Biochemist: A methionine sits among the acidic and hydrophobic side chains of one helix in our target, the sulfurtransferase complex subunit TusB from Methanomassiliicoccales.

The target sequence is: MRSKLFIMLKSPHEFTGYDLVRSMGEGAPSAALLFEDAVLFAANAKKGKEIGSVVKDVYVIKDDWEARGLPLAMPGFKIVDYSEAVDLIMERFEQTITV

The starting minibinder is: SKEEEEELEERIRAVRKQMRNQLNALLAAIQSDDDDEEAERLFNQLLEEVEESEDPVAQLFRDERYIVLEMLRRLLEYRMRERRRRRR

This is the structural model for those sequences.
Amino acid sequence: MRSKLFIMLKSPHEFTGYDLVRSMGEGAPSAALLFEDAVLFAANAKKGKEIGSVVKDVYVIKDDWEARGLPLAMPGFKIVDYSEAVDLIMERFEQTITV
Amino acid sequence: SKEEEEELEERIRAVRKQMRNQLNALLAAIQSDDDDEEAERLFNQLLEEVEESEDPVAQLFRDERYIVLEMLRRLLEYRMRERRRRRR
């Protein structure tokens, strides 16, 4: 029942947390917030669909996204700045989990 | 009691809002071009408050505060390195 925000830092190549995200997010509104190399999920439609299938919403930190200069392959992912990320972590979700 | 639950929920919301405002003030200080010392001072102050707080309501947000502070630490370090490059 508690909404969960999953913080993701690892690239799609390195990420192994799908089972954890699916099991912890089951039965509750959940989202992922992508930092660092995890923003590459938004540039890879196959990997983006994989993470998008285990959470309701996917947010991408703008600064890390723009630094990599890639086109957005996942149009449903939402680009957010640092102020919006603070709101997500502190106000919009009841629990935050780094995976 | 229902009254006690409502008072606790209101206090939780108030503490969360205060913490959000503190973290946004740190963000604004980091994004300012003028004062790395103030940004570092405020970062260290907030980190100390997270580590030393004995308020059980504040402790509900301990993990979230650490996550935001780590994000902002990375931003602060990036900005300090960029400022040094511009001076060279």
């Amino acid at each position: 029942m508690r909404s969960k925000l999953f913080i993701m830092l690892k690239s799609p190549h390195e990420f192994t947390g799908y089972d954890l995200v699916r099991s912890m997010g089951e039965g509750a509104p959940s989202a992922a917030l992508l930092f660092e190399d995890a923003v590459l999920f938004a540039a890879n439609a196959k990997k983006g669909k994989e993470i998008g299938s285990v959470v309701k919403d996917v947010y991408v930190i703008k600064d890390d996204w723009e630094a990599r200069g890639l086109p957005l392959a996942m149009p449903g992912f939402k680009i957010v700045d640092y102020s919006e990320a603070v709101d997500l972590i502190m106000e919009r979700f009841e629990q935050t989990i780094t995976v | 009691s229902k009254e006690e639950e409502e008072e606790l929920e209101e206090r939780i919301r108030a503490v969360r809002k205060q913490m959000r405002n503190q973290l946004n003030a740190l963000l604004a200080a980091i994004q300012s071009d003028d004062d790395d010392e103030e940004a570092e001072r405020l970062f260290n102050q907030l980190l100390e408050e997270v580590e030393e707080s004995e308020d059980p309501v504040a402790q509900l947000f301990r993990d979230e505060r650490y996550i935001v502070l780590e994000m902002l630490r990375r931003l602060l370090e990036y900005r300090m390195r960029e400022r040094r490059r511009r001076r060279r």

Structural biologist: That is the target's Met90, and the binder meets this face with its first and third helices. Every structure and binding outcome here is computed, not measured.

Biochemist: Say whether editing the binder's Leu23 to Phe raises predicted binding.

Structural biologist: It doesn't; it lowers it. Leu23, on the first helix, rests against the target's Met90. Phe keeps that contact and adds Val86, so the contacts don't explain the loss; the ring may fit awkwardly.

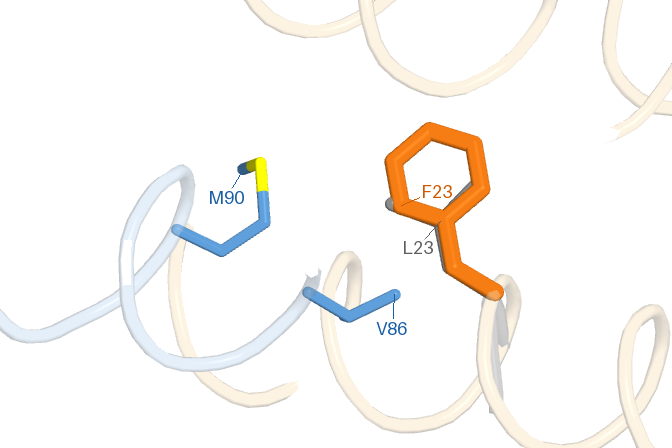
Leu23 to Phe beside Val86 and Met90, with the old side chain gray, the new one orange and target residues blue. Only one of the repeated predictions is pictured each time, with dashes for its possible hydrogen bonds; the discussion ignores those that don't recur across predictions.

Biochemist: Would Arg20 to Glu with Glu64 to Thr be preferred over the running best?

Structural biologist: No, the starting design is predicted to bind far better, and the variant has no reliable placement. Arg20 forms salt bridges with the target's Asp87 and Glu91, which would probably repel Glu. But Glu64, against the target's Ile89 and Thr96, changes too.

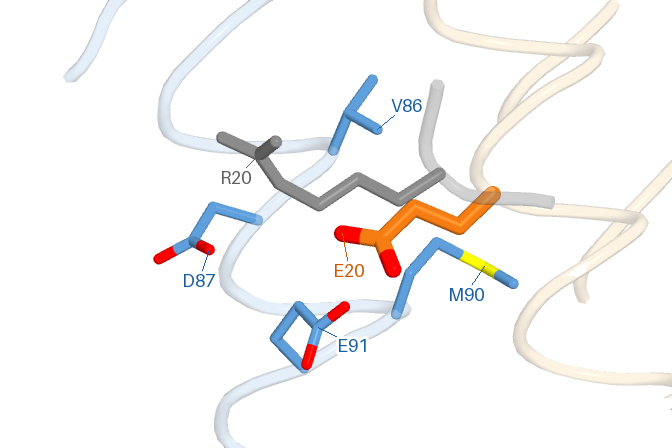
Arg20 to Glu, with the target's Val86, Asp87, Met90 and Glu91.

Biochemist: Is Glu64 to Arg alone a gain-of-affinity edit?

Structural biologist: Yes, predicted affinity improves greatly, making this the running best. Glu, on the third helix, hydrogen-bonds to the target's Thr96 backbone. Arg instead bonds to the backbone of Ile89, Phe93 and Glu94, and adds packing on Met90. Removing a negative charge near this acidic surface may matter as much as those bonds.

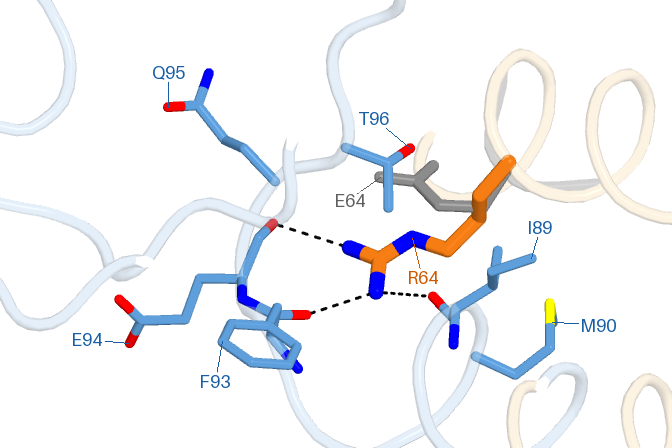
Glu64 to Arg, with the target's Ile89, Met90, Phe93, Glu94 and Thr96.

Biochemist: Tell me whether Leu27 to Ser gains or loses affinity.

Structural biologist: It loses predicted affinity. Leu27, on the first helix, covers the target's Tyr82 and Ser83, whereas Ser only grazes Tyr82. That ring probably needs a sizeable hydrophobic partner.

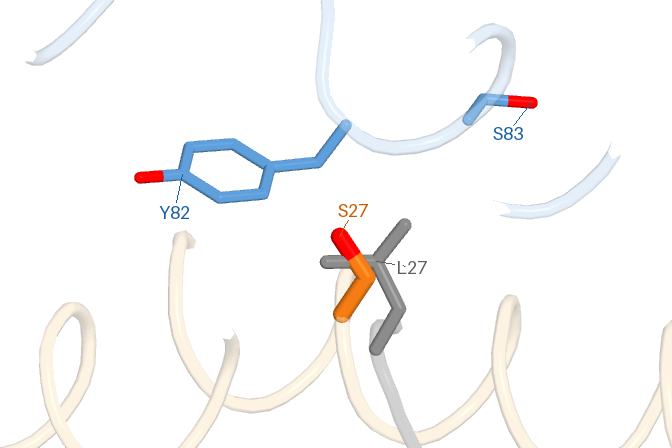
Leu27 to Ser, with the target's Tyr82 and Ser83.

Biochemist: Does Asn24 to Lys with Tyr78 to Lys make a stronger binder?

Structural biologist: Yes, stronger in the prediction, and both edits carry forward. Asn24 only brushes the target; Lys24 hydrogen-bonds to its Ser83, lies along Val86 and pairs with Asp87. Tyr78 has no lasting contact, while Lys78 forms salt bridges with the target's Glu36 and Asp64. Both plausibly complement the acidic surface, though their shares are unknown.

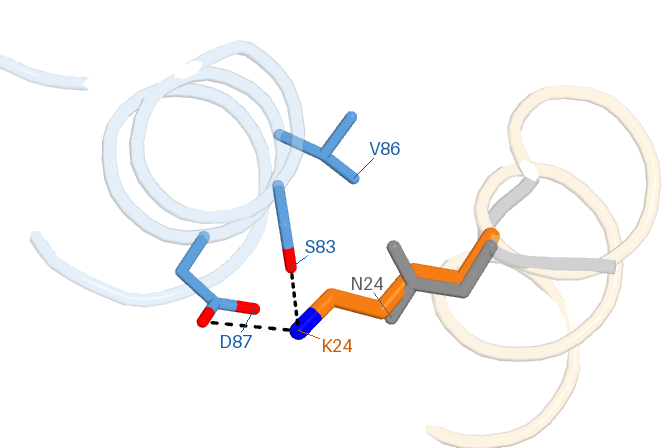
Asn24 to Lys, with the target's Ser83, Val86 and Asp87.

Biochemist: Say whether Leu23 to Asn with Arg64 to Glu raises binding.

Structural biologist: It doesn't; predicted binding falls sharply and the binder shifts. Asn23 still meets the target's Met90, but puts a polar group against a greasy one. Glu64 loses the backbone bonds to the target's Ile89 and Phe93. It reverses an earlier gain, so it probably bears some blame.

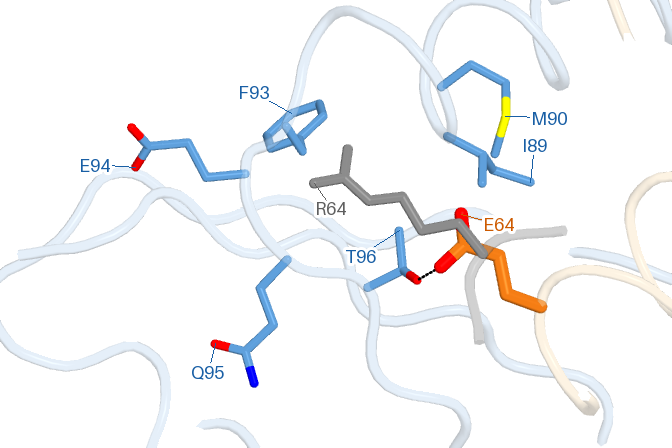
Arg64 to Glu, with the target's Ile89, Phe93 and Thr96.

Biochemist: Would Lys17 to Gln, Phe43 to His and Met71 to Leu together be preferred?

Structural biologist: Yes, this design is predicted to bind better and becomes the running best. Neither Gln17 nor His43 holds a target contact. On the third helix, Met71 touches the target's Phe35, Tyr82 and Ala85; Leu71 takes Ile7 and Phe35, while the binder's Leu72 picks up Tyr82. That hydrophobic repacking is the likeliest cause, though it isn't isolated.

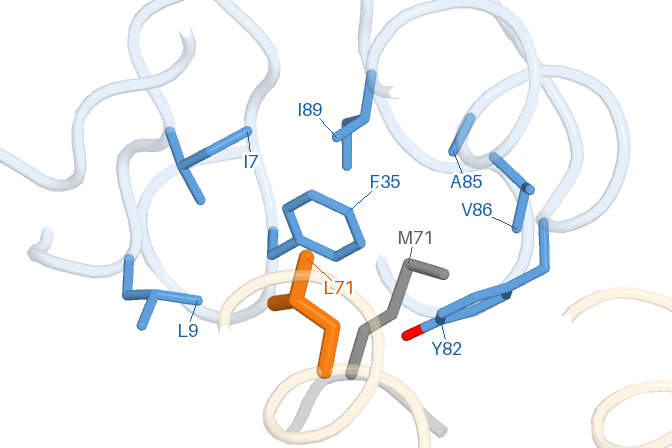
Met71 to Leu, with the target's Ile7, Phe35, Tyr82 and Ala85.

Biochemist: Are Arg20 to Ser, Phe61 to Leu and Leu71 to Met a gain-of-affinity combination?

Structural biologist: No, they reduce predicted affinity. Ser20 replaces its salt bridges with a hydrogen bond to the target's Glu91. Leu61 loses Phe's contact with the target's Met90, and Met71 gives up Ile7 for Tyr82 and Ala85. Any of these could contribute.

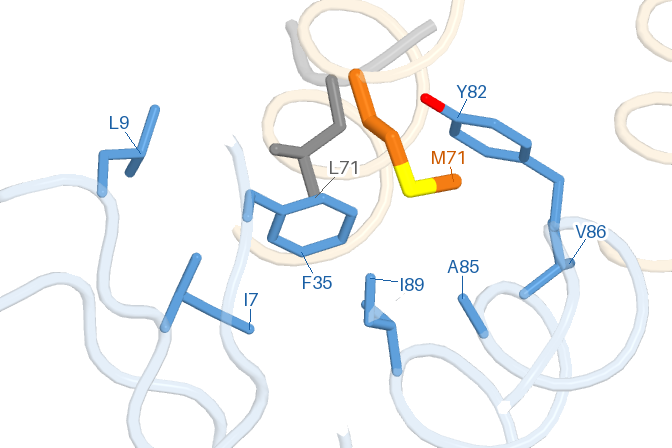
Leu71 to Met, with the target's Ile7, Phe35, Tyr82 and Ala85.

Biochemist: Tell me whether Leu27 to Tyr, Val68 to Trp and Leu71 to Gln gain or lose affinity.

Structural biologist: They lose a great deal of predicted affinity. Tyr27 keeps the target's Tyr82 but not Ser83. Val68 touches only the target's Ile89, whereas Trp also spreads over Phe35, Tyr82, Ala85 and Val86. Gln71 loses the target's Ile7. Crowding and a polar amide in a hydrophobic patch are both plausible costs.

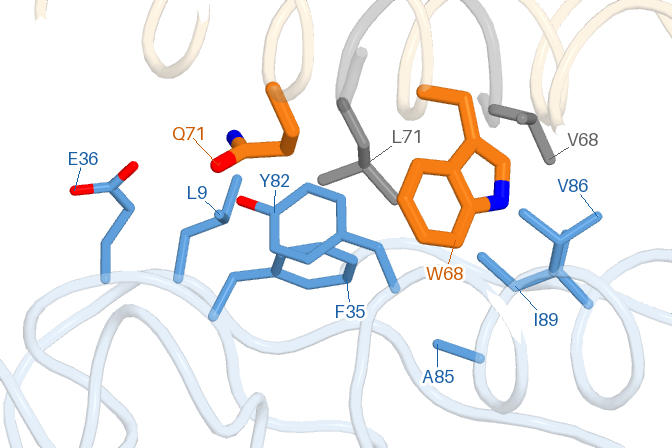
Val68 to Trp and Leu71 to Gln, with the target's Phe35, Tyr82, Ala85, Val86 and Ile89.

Biochemist: Do Arg20 to Met, Leu71 to Phe and Leu75 to Phe make a stronger binder?

Structural biologist: No, a weaker one is predicted. Met20 lies against the target's Asp87, Met90 and Glu91 without salt bridges. Phe71 adds the target's Leu9, and Phe75 adds Asp63 to Leu's contact with Tyr82. The rings reach further but may fit less well.

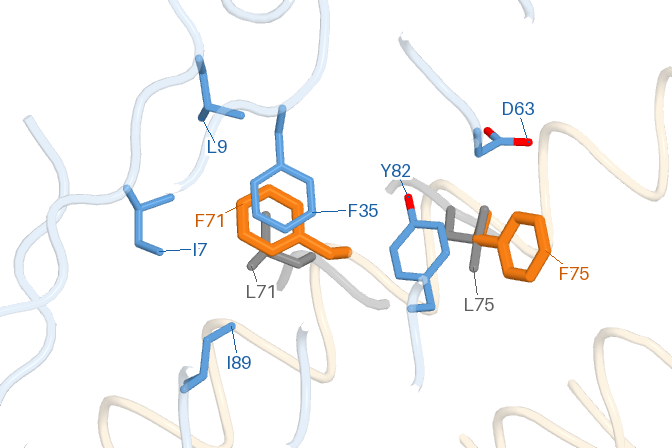
Leu71 to Phe and Leu75 to Phe, with the target's Ile7, Leu9, Phe35, Asp63 and Tyr82.

Biochemist: Say whether Leu23 to Met, Leu27 to Gly and Arg74 to Ser raise binding.

Structural biologist: They don't; predicted binding drops steeply. Met23 moves from the target's Met90 to Val86, Gly27 hardly reaches Tyr82, and Ser74 reduces a salt bridge with the target's Glu36 to a hydrogen bond. Gly may also weaken the helix, but the causes can't be separated.

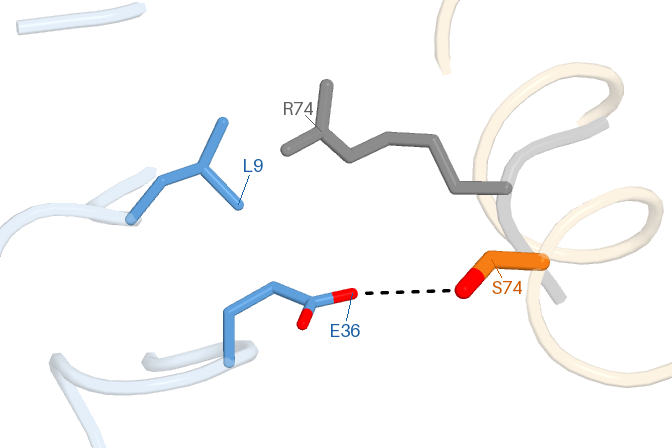
Arg74 to Ser, with the target's Leu9 and Glu36.

Biochemist: Would Arg13 to Asp, Arg20 to Ala and Ser32 to Thr be preferred?

Structural biologist: No; neither design is predicted to bind better, so the running best stays. Positions 13 and 32 have no persistent target contact before or after. Ala20 gives up the salt bridges to the target's Asp87 and Glu91, suggesting they are dispensable here, unless the other edits compensate.

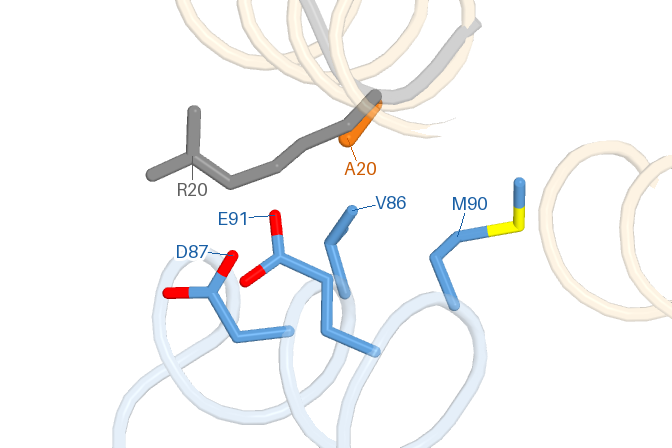
Arg20 to Ala, with the target's Val86, Asp87, Met90 and Glu91.

Biochemist: Is Leu71 to Met with Leu75 to Arg a gain-of-affinity pair?

Structural biologist: No, it reduces predicted affinity. Arg75 keeps the target's Tyr82 and gains a salt bridge to Asp63. Met71 again loses the target's Ile7, and the binder's Leu72 leaves Tyr82. Both returns to Met fare worse, which points toward Leu, though neither comes alone.

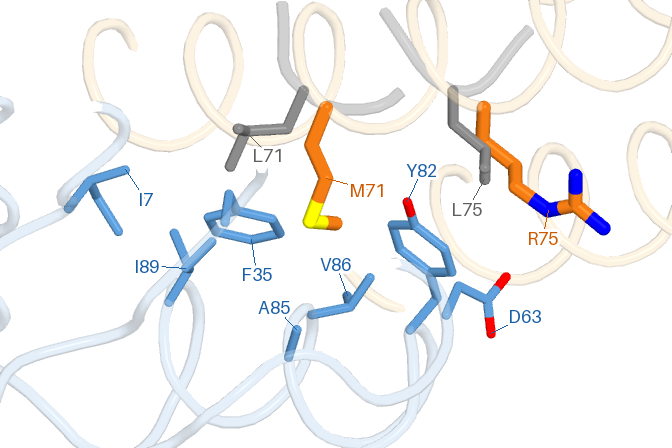
Leu71 to Met and Leu75 to Arg, with the target's Ile7, Phe35, Asp63 and Tyr82.

Biochemist: Tell me whether Val68 to Ile gains or loses affinity.

Structural biologist: Neither; predicted affinity is about unchanged, and Val stays. Ile adds the target's Val86 and Met90 to the Ile89 contact. An extra methyl group apparently fits without helping.

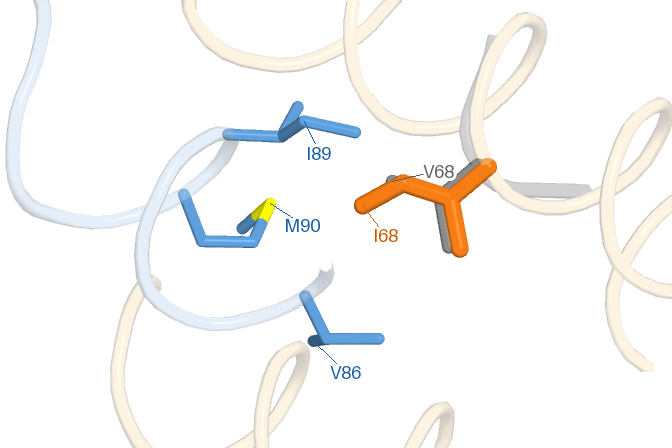
Val68 to Ile, with the target's Val86, Ile89 and Met90.

Biochemist: Is the Arg64 to Pro design a stronger binder?

Structural biologist: No, it is predicted to bind about as well, and Arg stays. Pro loses the bond to the target's Phe93 backbone and the packing on Thr96, only skimming Ile89 and Met90. So the earlier gain may owe more to removing Glu than to Arg's contacts.

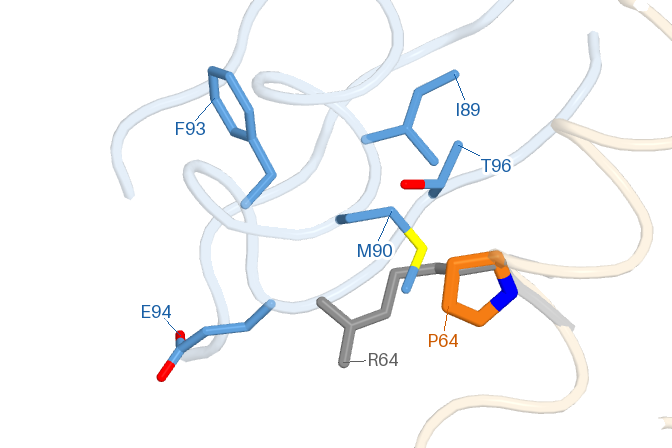
Arg64 to Pro, with the target's Ile89, Met90, Phe93 and Thr96.

Biochemist: Say whether Lys24 to Pro raises binding.

Structural biologist: It doesn't; predicted binding is far lower. The contacts with the target's Ser83, Val86 and Asp87 all disappear. Proline also lacks the backbone NH a helix needs, so it may distort the first helix.

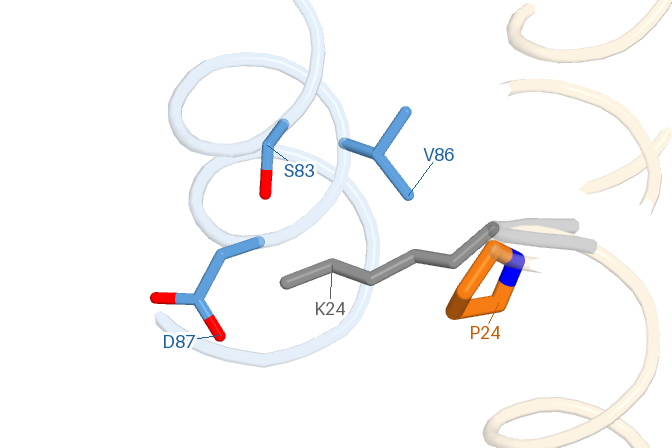
Lys24 to Pro, with the target's Ser83, Val86 and Asp87.

Biochemist: Would Arg16 to Ile, Leu27 to Asn and Leu72 to Asn be preferred?

Structural biologist: No, the running best is predicted to bind far better, and the variant's position is uncertain. Arg16 normally bonds to the target's Met90 backbone and rests on Glu91, while both leucines cover Tyr82. Ile cannot make that side-chain bond, and Asn is probably poor cover for a ring.

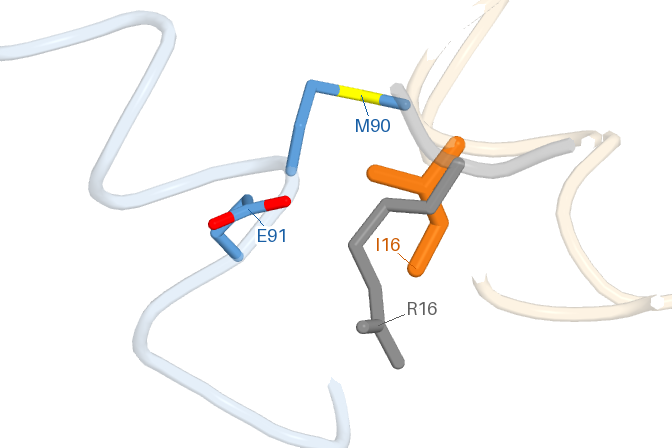
Arg16 to Ile, with the target's Met90 and Glu91.

Biochemist: Is Arg20 to Ser with Arg64 to Met a gain-of-affinity pair?

Structural biologist: No, predicted affinity falls greatly and the binder moves. Ser20 scarcely meets the target's Met90 and Glu91. Met64 lies against the target's Ile89, Met90 and Thr96 but loses the Phe93 bond. Each arginine is replaceable in other designs, so the contacts don't fully explain this; losing both may be too much.

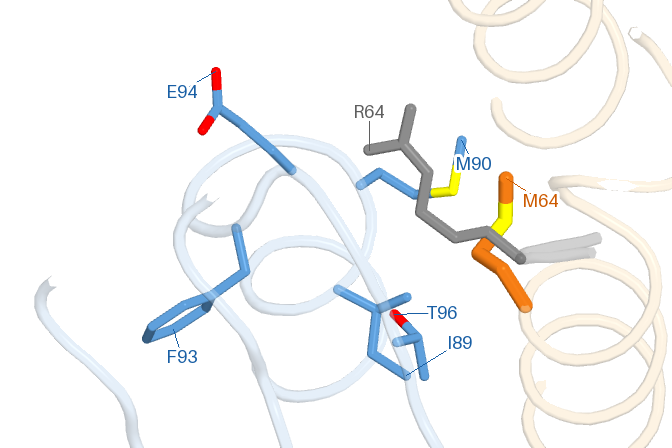
Arg64 to Met, with the target's Ile89, Met90, Phe93 and Thr96.

Biochemist: Which design is best overall?

Structural biologist: The one carrying Lys17 to Gln, Asn24 to Lys, Phe43 to His, Glu64 to Arg, Met71 to Leu and Tyr78 to Lys. It is predicted to bind far better than the start, with a confidently modelled interface.

Its sequence is: SKEEEEELEERIRAVRQQMRNQLKALLAAIQSDDDDEEAERLHNQLLEEVEESEDPVAQLFRDRRYIVLELLRRLLEKRMRERRRRRR

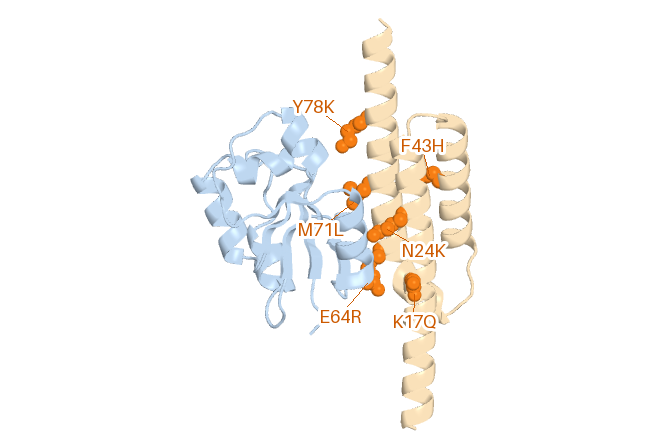
The final complex, with the target pale blue, the binder pale orange and side chains that differ from the start as orange spheres.

Biochemist: What does this target want from a binder?

Structural biologist: The predictions favor a moderately sized hydrophobic center edged with positive charge. The binder's Leu23 and Phe61 meet the target's Met90; leucines at 27, 72 and 75 cover Tyr82; Leu71 meets Ile7 and Phe35; and Val or Ile at 68 meets Ile89.

Around these, the binder's Lys24 pairs with the target's Asp87, Arg74 with Glu36, and Lys78 with Glu36 and Asp64, while Arg16 and Arg64 bond to the target's backbone. Arg20 and Arg64 each seem replaceable, but the design lacking both fares poorly.

The predictions argue against Glu at binder position 64, Phe at 23, Ser at 27 and Pro at 24. Less certainly, since those edits come in groups, they disfavor an acid at 20 and large rings or polar residues elsewhere in the hydrophobic center.